Reshaping a minibinder against a VOC domain-containing protein

The starting design is a helical minibinder of 92 residues, set against several strands and neighbouring loops of its target, a VOC domain-containing protein from Paenibacillaceae.

Target sequence: MTSKEVNVATQSFEIKKVINCCIPVVNVKESAEWYVKHLGCKYEGELTEDHTFLRLSSGPDLDLIRVDEVKQLSQNGWVIPVINFHCDDAKALHKHLKENGVLIEEIVDHSWVGFSFEMYDLNGNKIIVWQANF

Starting binder sequence: VAVFEASSDDEEVKEFLRKLIEFLEAVLDAMDNGDDDFVQAFKKIAADFDFPPDELEQVQELIRAFEENEGSPQVYYLLRFFIQMFRRRLEQ

Backbone model:
């Protein structure tokens, strides 16, 4: 009996990973400069009027995609963030952003869990930043 | 009393987080079943859940931090986010 490889339908329908996170912006160049300057993102590839990729130190890239108008989504008076970021030192980052005039809310102390704060990019997209302490 | 002090055993931390996840999931279930008050759901579930004194202190501190931020309309989503962060810590 000769051995043969038979692909009997061991199929996987799973999603493997996030490739990028799309963020709507009204001006790609200005927004990319803002993210690079304030959040330490790096350019990745071509910057066009319609989109650009920004690289983080880890995880998927951001994809800034041009739209005519950015609209916030909200539920019960809470604006839904477009993305949550991690940082190693929320207090230091918060101070930096505040000193540079970024629209930012007060840091929240979650006790032994960590710190967080809400902020907005220049388009009005809400972002939440987290430092986990466990 | 800090379970997360630098000298704490990693498995001891993970054991506490597993209990905490179970507790917080019970709180979320109680809120989904029509309990209107986050604090009441916490108190009801805590009465039935057996935390040793040092763990109970940590849970109460977390509750207090939530209450100090109660102006947020999204306590439910914050609880889910904490559960996810704890689950990721268990995978380390």
């Amino acid at each position: 009996m000769t051995s043969k490889e038979v692909n009997v339908a061991t199929q996987s329908f799973e999603i493997k990973k996030v490739i990028n996170c799309c963020i709507p912006v009204v001006n790609v160049k200005e927004s990319a400069e803002w993210y690079v300057k304030h959040l330490g993102c790096k350019y990745e590839g071509e910057l066009t009027e319609d989109h650009t990729f920004l690289r983080l130190s880890s995880g998927p890239d951001l994809d800034l995609i041009r739209v005519d108008e950015v609209k916030q989504l909200s539920q019960n008076g809470w604006v839904i963030p477009v993305i949550n970021f991690h940082c190693d030192d929320a207090k230091a980052l918060h101070k930096h952003l505040k000193e540079n005039g970024v629209l930012i809310e007060e840091i929240v102390d979650h006790s032994w869990v960590g710190f967080s704060f809400e902020m907005y990019d220049l388009n009005g997209n809400k972002i939440i930043v987290w430092q986990a302490n466990f | 009393v800090a379970v997360f002090e630098a000298s704490s055993d990693d498995e001891e931390v993970k054991e506490f987080l597993r209990k905490l996840i179970e507790f917080l999931e019970a709180v979320l279930d109680a809120m989904d079943n029509g309990d209107d008050d986050f604090v009441q759901a916490f108190k009801k579930i805590a009465a039935d859940f057996d935390f040793p004194p040092d763990e109970l202190e940590q849970v109460q501190e977390l509750i207090r931090a939530f209450e100090e931020n109660e102006g947020s309309p999204q306590v439910y989503y914050l609880l889910r986010f904490f559960i996810q962060m704890f689950r990721r810590r268990l995978e380390q």

Helix 5 supplies most of the interface: its Leu78, Phe81, Phe82, Met85 and Phe86 cover a patch formed by target His110, Trp112, Val113, Trp130 and Phe134, while its first turn lies by target Trp78. Binder Phe4, Phe16, Leu20 and Gln58 gather around target Trp112.

All structures and changes in binding here are predicted, not measured. Each variant makes a few swaps in the template, the best design up to that point.

Q: Tighter or looser binding after F82M/F86K?

A: Far looser, the prediction says. Binder Phe82 and Phe86 together cover target His110, Trp112, Val113, Trp130 and Phe134. A charged lysine probably suits this largely nonpolar surface poorly, but the variant cannot be placed reliably, so its contacts are unknown.

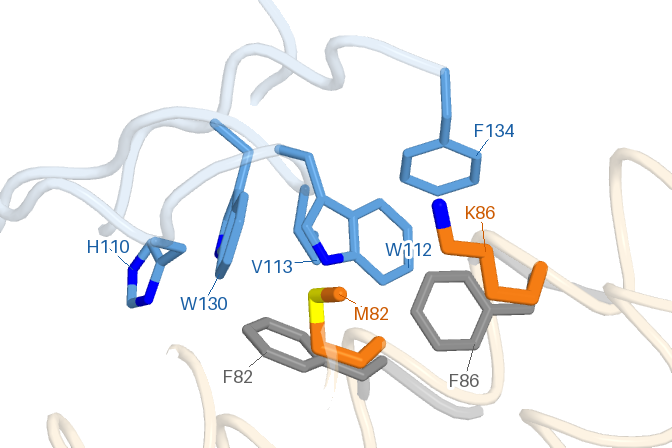
F82M/F86K laid onto the template's pose, with old side chains gray, new ones orange, and target His110, Trp112, Val113, Trp130 and Phe134 blue. Only one of the repeated predictions is pictured each time, with dashes for its possible hydrogen bonds; the text counts only contacts that most of the models share.

Q: Does L78V/F81W/F86Y favour binding or disfavour it?

A: It strongly disfavours predicted binding. In the template, Leu78 and Phe81 rest against target Trp130, and Phe86 against target Trp112, Val113 and Phe134. Shrinking one side chain, enlarging another and adding a hydroxyl may spoil the fit, though no dependable bound structure emerges to show how.

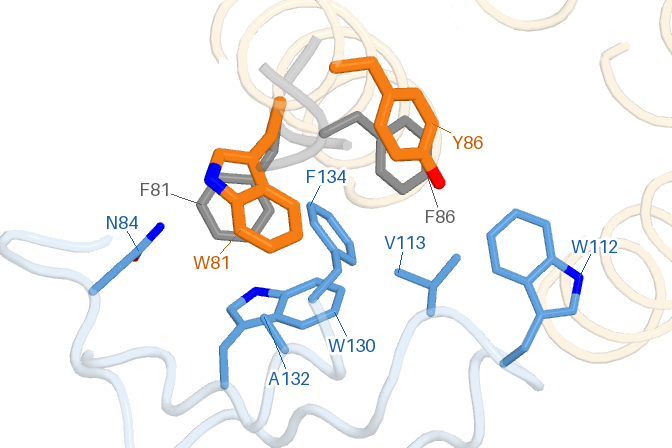
F81W/F86Y beside target Trp112, Val113, Trp130 and Phe134.

Q: Would F81H/F86Q be preferred over the template for engaging the target?

A: No, the template is predicted to bind far better. Two phenylalanines that meet the target's aromatic rings become more polar, plausibly weakening hydrophobic packing. Again the variant's placement is uncertain, and neither swap can be blamed alone.

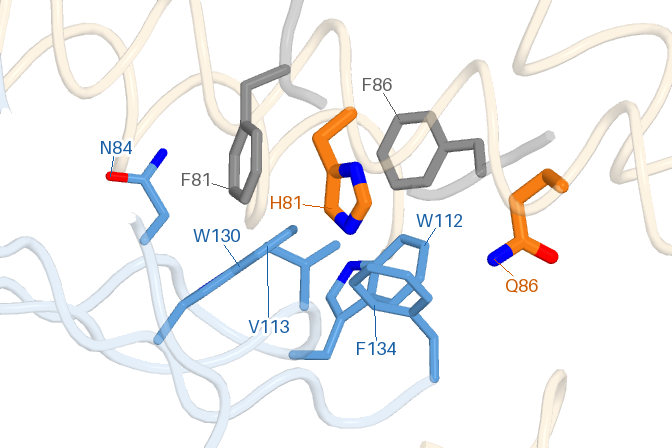
F81H/F86Q with target Trp112, Val113, Trp130 and Phe134.

Q: Is binding tighter or looser with N69Y/M85W?

A: Neither, really, as computed. Binder Met85 touches target Trp130 and Phe134, and tryptophan extends that reach to Val113, Gln131 and Ala132. Binder residue 69 only grazes the target in either form. The broader contact brings no evident gain, so the starting design remains the template.

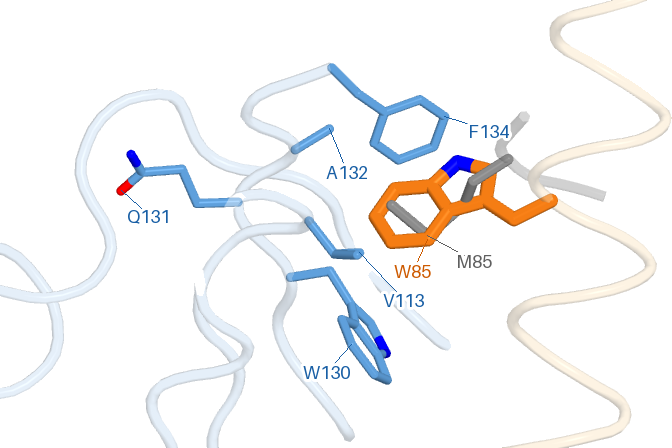
M85W among target Val113, Trp130, Gln131, Ala132 and Phe134.

Q: Does V1S/F82Y favour binding or disfavour it?

A: It favours predicted binding, and both swaps enter the template. Binder Tyr82 keeps the phenylalanine's contacts with target His110, Val113 and Trp130 and adds a hydrogen bond to His110, while binder Ala65 loses its packing there. Binder residue 1 has no lasting contact either way, so the tyrosine is the likelier contributor, although it is not tested alone.

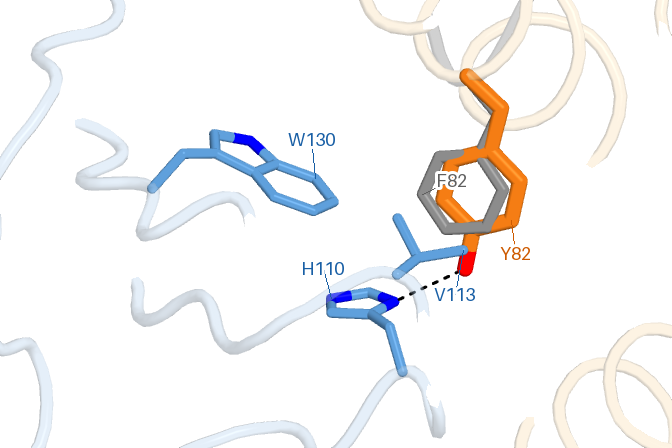
F82Y next to target His110, Val113 and Trp130.

Q: Would L62V/Q74K/L78Y be preferred over the template?

A: Yes, it is predicted to bind better and becomes the template. Binder Tyr78 retains leucine's contacts with target His110 and Trp130, reaches Ile128 and hydrogen-bonds to Glu118. Binder Lys74 stays against target Trp78 and forms a salt bridge with the same glutamate. Binder Val62 touches target Val113 as well as Trp112. Fuller packing and partners for the acidic group could both help.

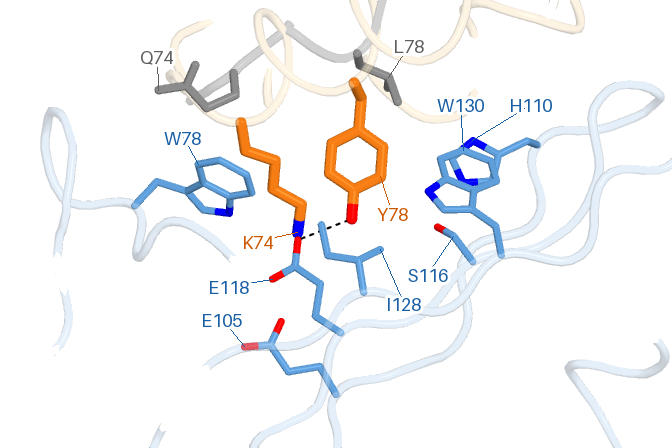
Q74K/L78Y with target Trp78, His110, Glu118, Ile128 and Trp130.

Q: Tighter or looser binding after K74G/Y77R/M85I?

A: Much looser, as modelled. Binder Gly74 gives up the salt bridge to target Glu118 and most contact with target Trp78, and glycine may also destabilise the helix. Binder Arg77 still meets that tryptophan, as tyrosine does, while Ile85 keeps methionine's partners and adds target Ala132. The visible loss centres on position 74, but the other swaps may share the blame.

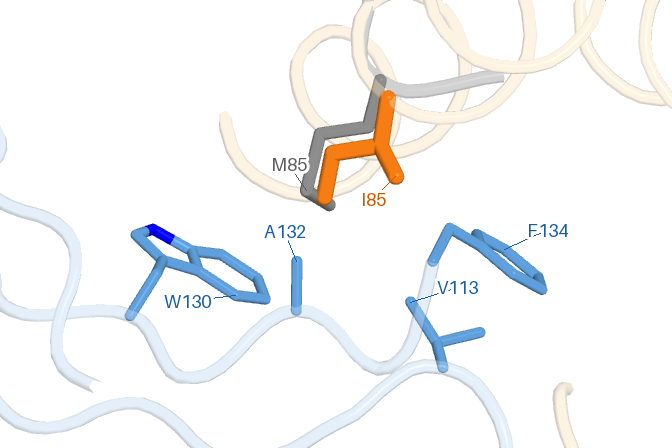
M85I near target Val113, Trp130, Ala132 and Phe134.

Q: Is binding favoured or disfavoured by G71N/P73A?

A: Favoured, in the prediction, and both swaps are kept. Binder Gly71, in a loop, has no persistent partner, whereas Asn71 hydrogen-bonds to the backbone of target Asn76 and leans on target Trp78. Binder Ala73 keeps proline's contact with target Gln75 but not Asn76. Together they may seat this edge of the binder better against the target loop.

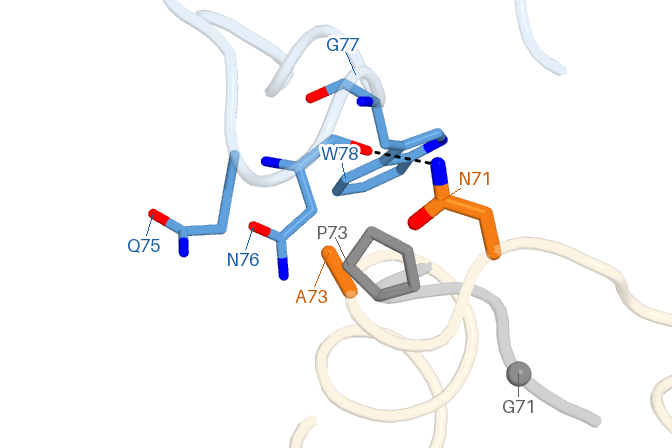
G71N/P73A alongside target Gln75, Asn76, Gly77 and Trp78.

Q: Would Q58M/A65V engage the target better than the template does?

A: No; neither is predicted to bind better, and the template stays. Binder Met58 loses one of glutamine's hydrogen bonds to target Trp112 but keeps the backbone bond and the packing. Binder Val65 settles against target Val108 and His110, which alanine only brushes. The effects may cancel, or both may be small.

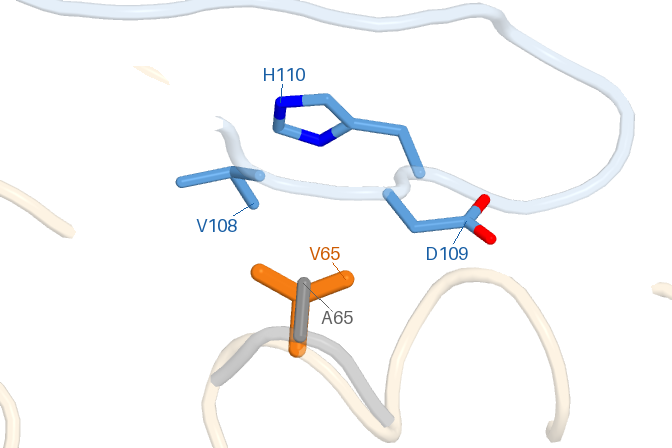
A65V facing target Val108, Asp109 and His110.

Q: Tighter or looser binding with Q58D/Y77K/Y78W?

A: Looser, by prediction. In the current template, Tyr77 touches target Trp78, Pro81 and Ile128 and hydrogen-bonds to Asn84; lysine retains only target Trp78. Tryptophan at binder position 78 meets target Val108 and His110, abandoning target Trp78, Glu118, Ile128 and Trp130. Binder Asp58 drops a hydrogen bond to target Trp112, and binder Asn71 disengages. The two tyrosines seem to fit these strands better than their replacements.

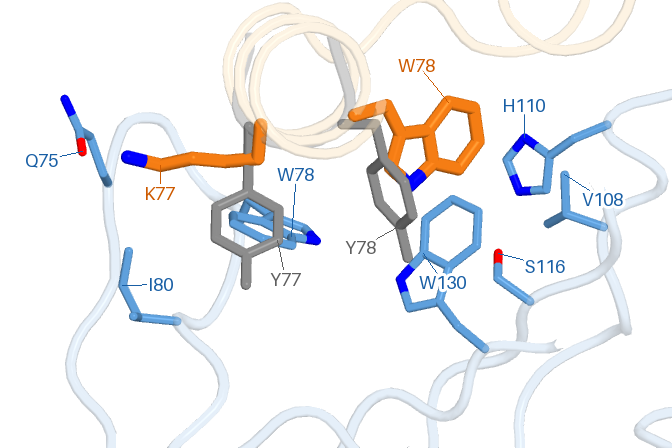
Y77K/Y78W with target Trp78, Val108, His110 and Trp130.

Q: Does F16L/Y78H favour binding or disfavour it?

A: It disfavours computed binding. Binder His78 keeps only target Trp78, losing His110, Glu118, Ile128 and Trp130. At target Trp112, binder Leu16 loses phenylalanine's contact and Gln58 loses a hydrogen bond. Both new side chains are smaller and may fall short of their partners.

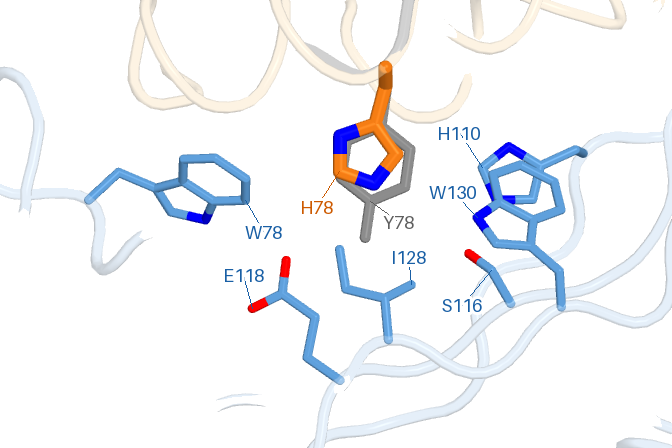
Y78H amid target Trp78, His110, Glu118, Ile128 and Trp130.

Q: Would F4R/V62I/Y82I be preferred over the template?

A: No; predicted binding is about equal. Binder Arg4 leaves target Trp112, while binder Ile62 keeps valine's contacts. Binder Ile82 holds target Trp130 but loses Val113 and His110, hydrogen bond included. The contacts do not explain why this costs so little, but Tyr82 appears replaceable in this setting.

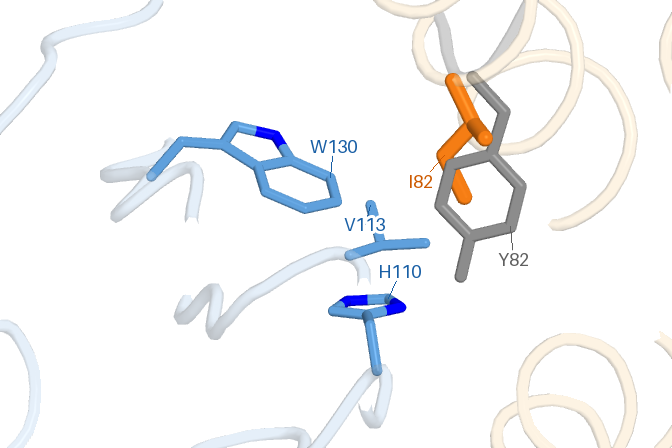
Y82I beside target His110, Val113 and Trp130.

Q: Is binding tighter or looser after F4A/Y78F?

A: Neither, really, in the prediction, so the template stands. Binder Ala4 loses contact with target Trp112. Binder Phe78 preserves all of tyrosine's packing without the hydrogen bond to target Glu118. This suggests the ring matters more than the hydroxyl, although binder Lys74 may compensate: its salt bridge to that glutamate, absent from the current template, returns here.

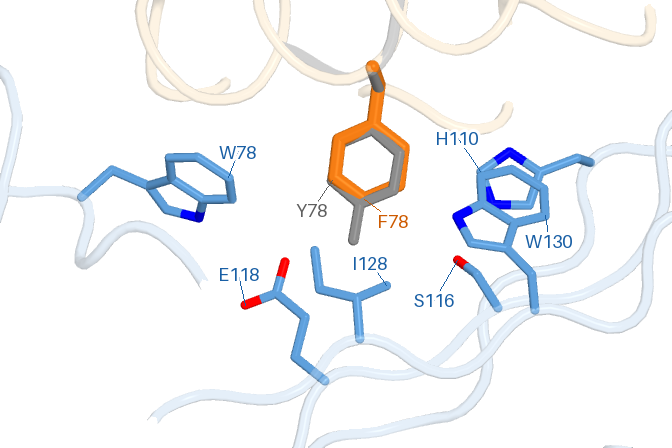
Y78F with target Trp78, His110, Glu118, Ile128 and Trp130.

Q: Does F4H/A65L help binding or hinder it?

A: Neither, it seems from the prediction, and neither swap is kept. Binder His4 loses target Trp112, while binder Leu65 makes fuller contact than alanine with target Val108 and His110. As with valine, added bulk at position 65 comes with no net gain.

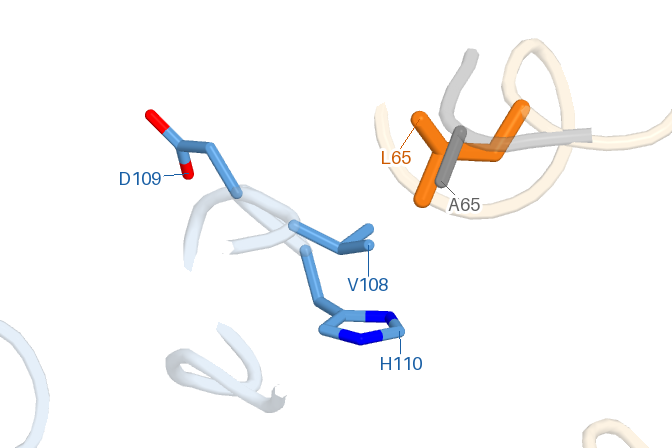
A65L near target Val108, Asp109 and His110.

Q: Would K74F/F86V be preferred for engaging the target?

A: No, the template is expected to bind far better. Binder Val86 reaches only target Phe134, whereas phenylalanine also spans Trp112 and Val113. Binder Phe74 lies against target Trp78, as lysine does, but cannot form a salt bridge. Every variant replacing Phe86 fares far worse, which points to that ring, though it is never swapped alone.

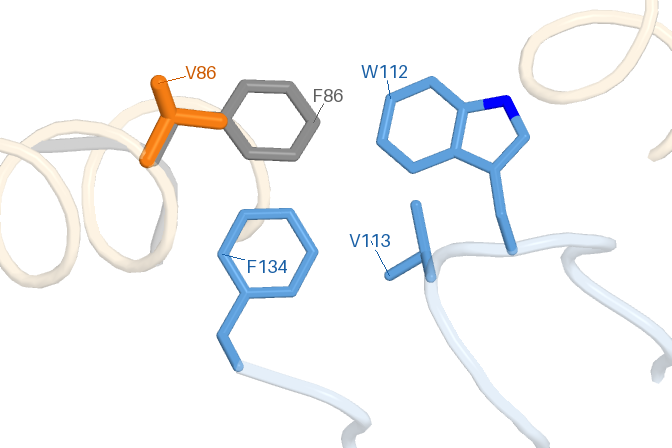
F86V facing target Trp112, Val113 and Phe134.

Q: Tighter or looser binding after F4L/Q58M?

A: Neither, really; modelled binding holds level and the template stays. Binder Leu4 and Met58 both maintain contact with target Trp112, and the backbone hydrogen bond at position 58 survives. Glutamine's additional bond appears dispensable.

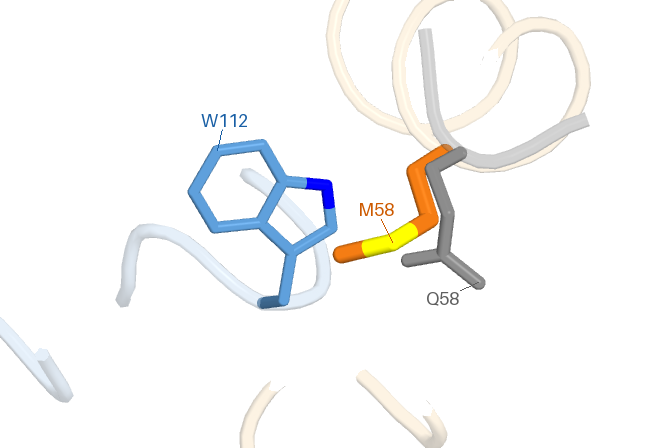
Q58M beside target Trp112.

The best design overall carries V1S/L62V/G71N/P73A/Q74K/L78Y/F82Y. It is predicted to bind far better than the starting design, with a confidently modelled interface.

Final binder sequence: SAVFEASSDDEEVKEFLRKLIEFLEAVLDAMDNGDDDFVQAFKKIAADFDFPPDELEQVQEVIRAFEENENSAKVYYYLRFYIQMFRRRLEQ

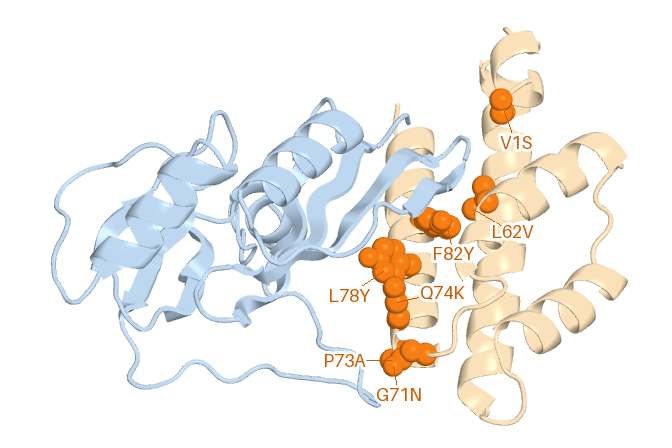
The whole final complex, with the target pale blue, the binder pale orange and side chains that differ from the start as orange spheres.

For this target, the predictions favour an aromatic face on binder helix 5. Phe86 spans target Trp112, Val113 and Phe134, Phe81 meets target Trp130, and Tyr77 covers target Trp78, Pro81 and Ile128. Binder position 78 suits tyrosine or phenylalanine, and position 82 suits tyrosine, with isoleucine tolerated in one combination. At the edge, the favoured design has polar side chains, with Asn71 bonding to the target backbone and Lys74 within reach of target Glu118. Around target Trp112, it retains Phe16 and a branched hydrophobic residue at 62.

Binder positions 4, 58 and 65 look permissive, and extra bulk at 65 or 85 shows no clear benefit. The predictions argue against replacing Phe86, and against glycine at 74, a positive charge at 77, or valine, histidine or tryptophan at 78, with the caution that each of these comes from a variant carrying several swaps.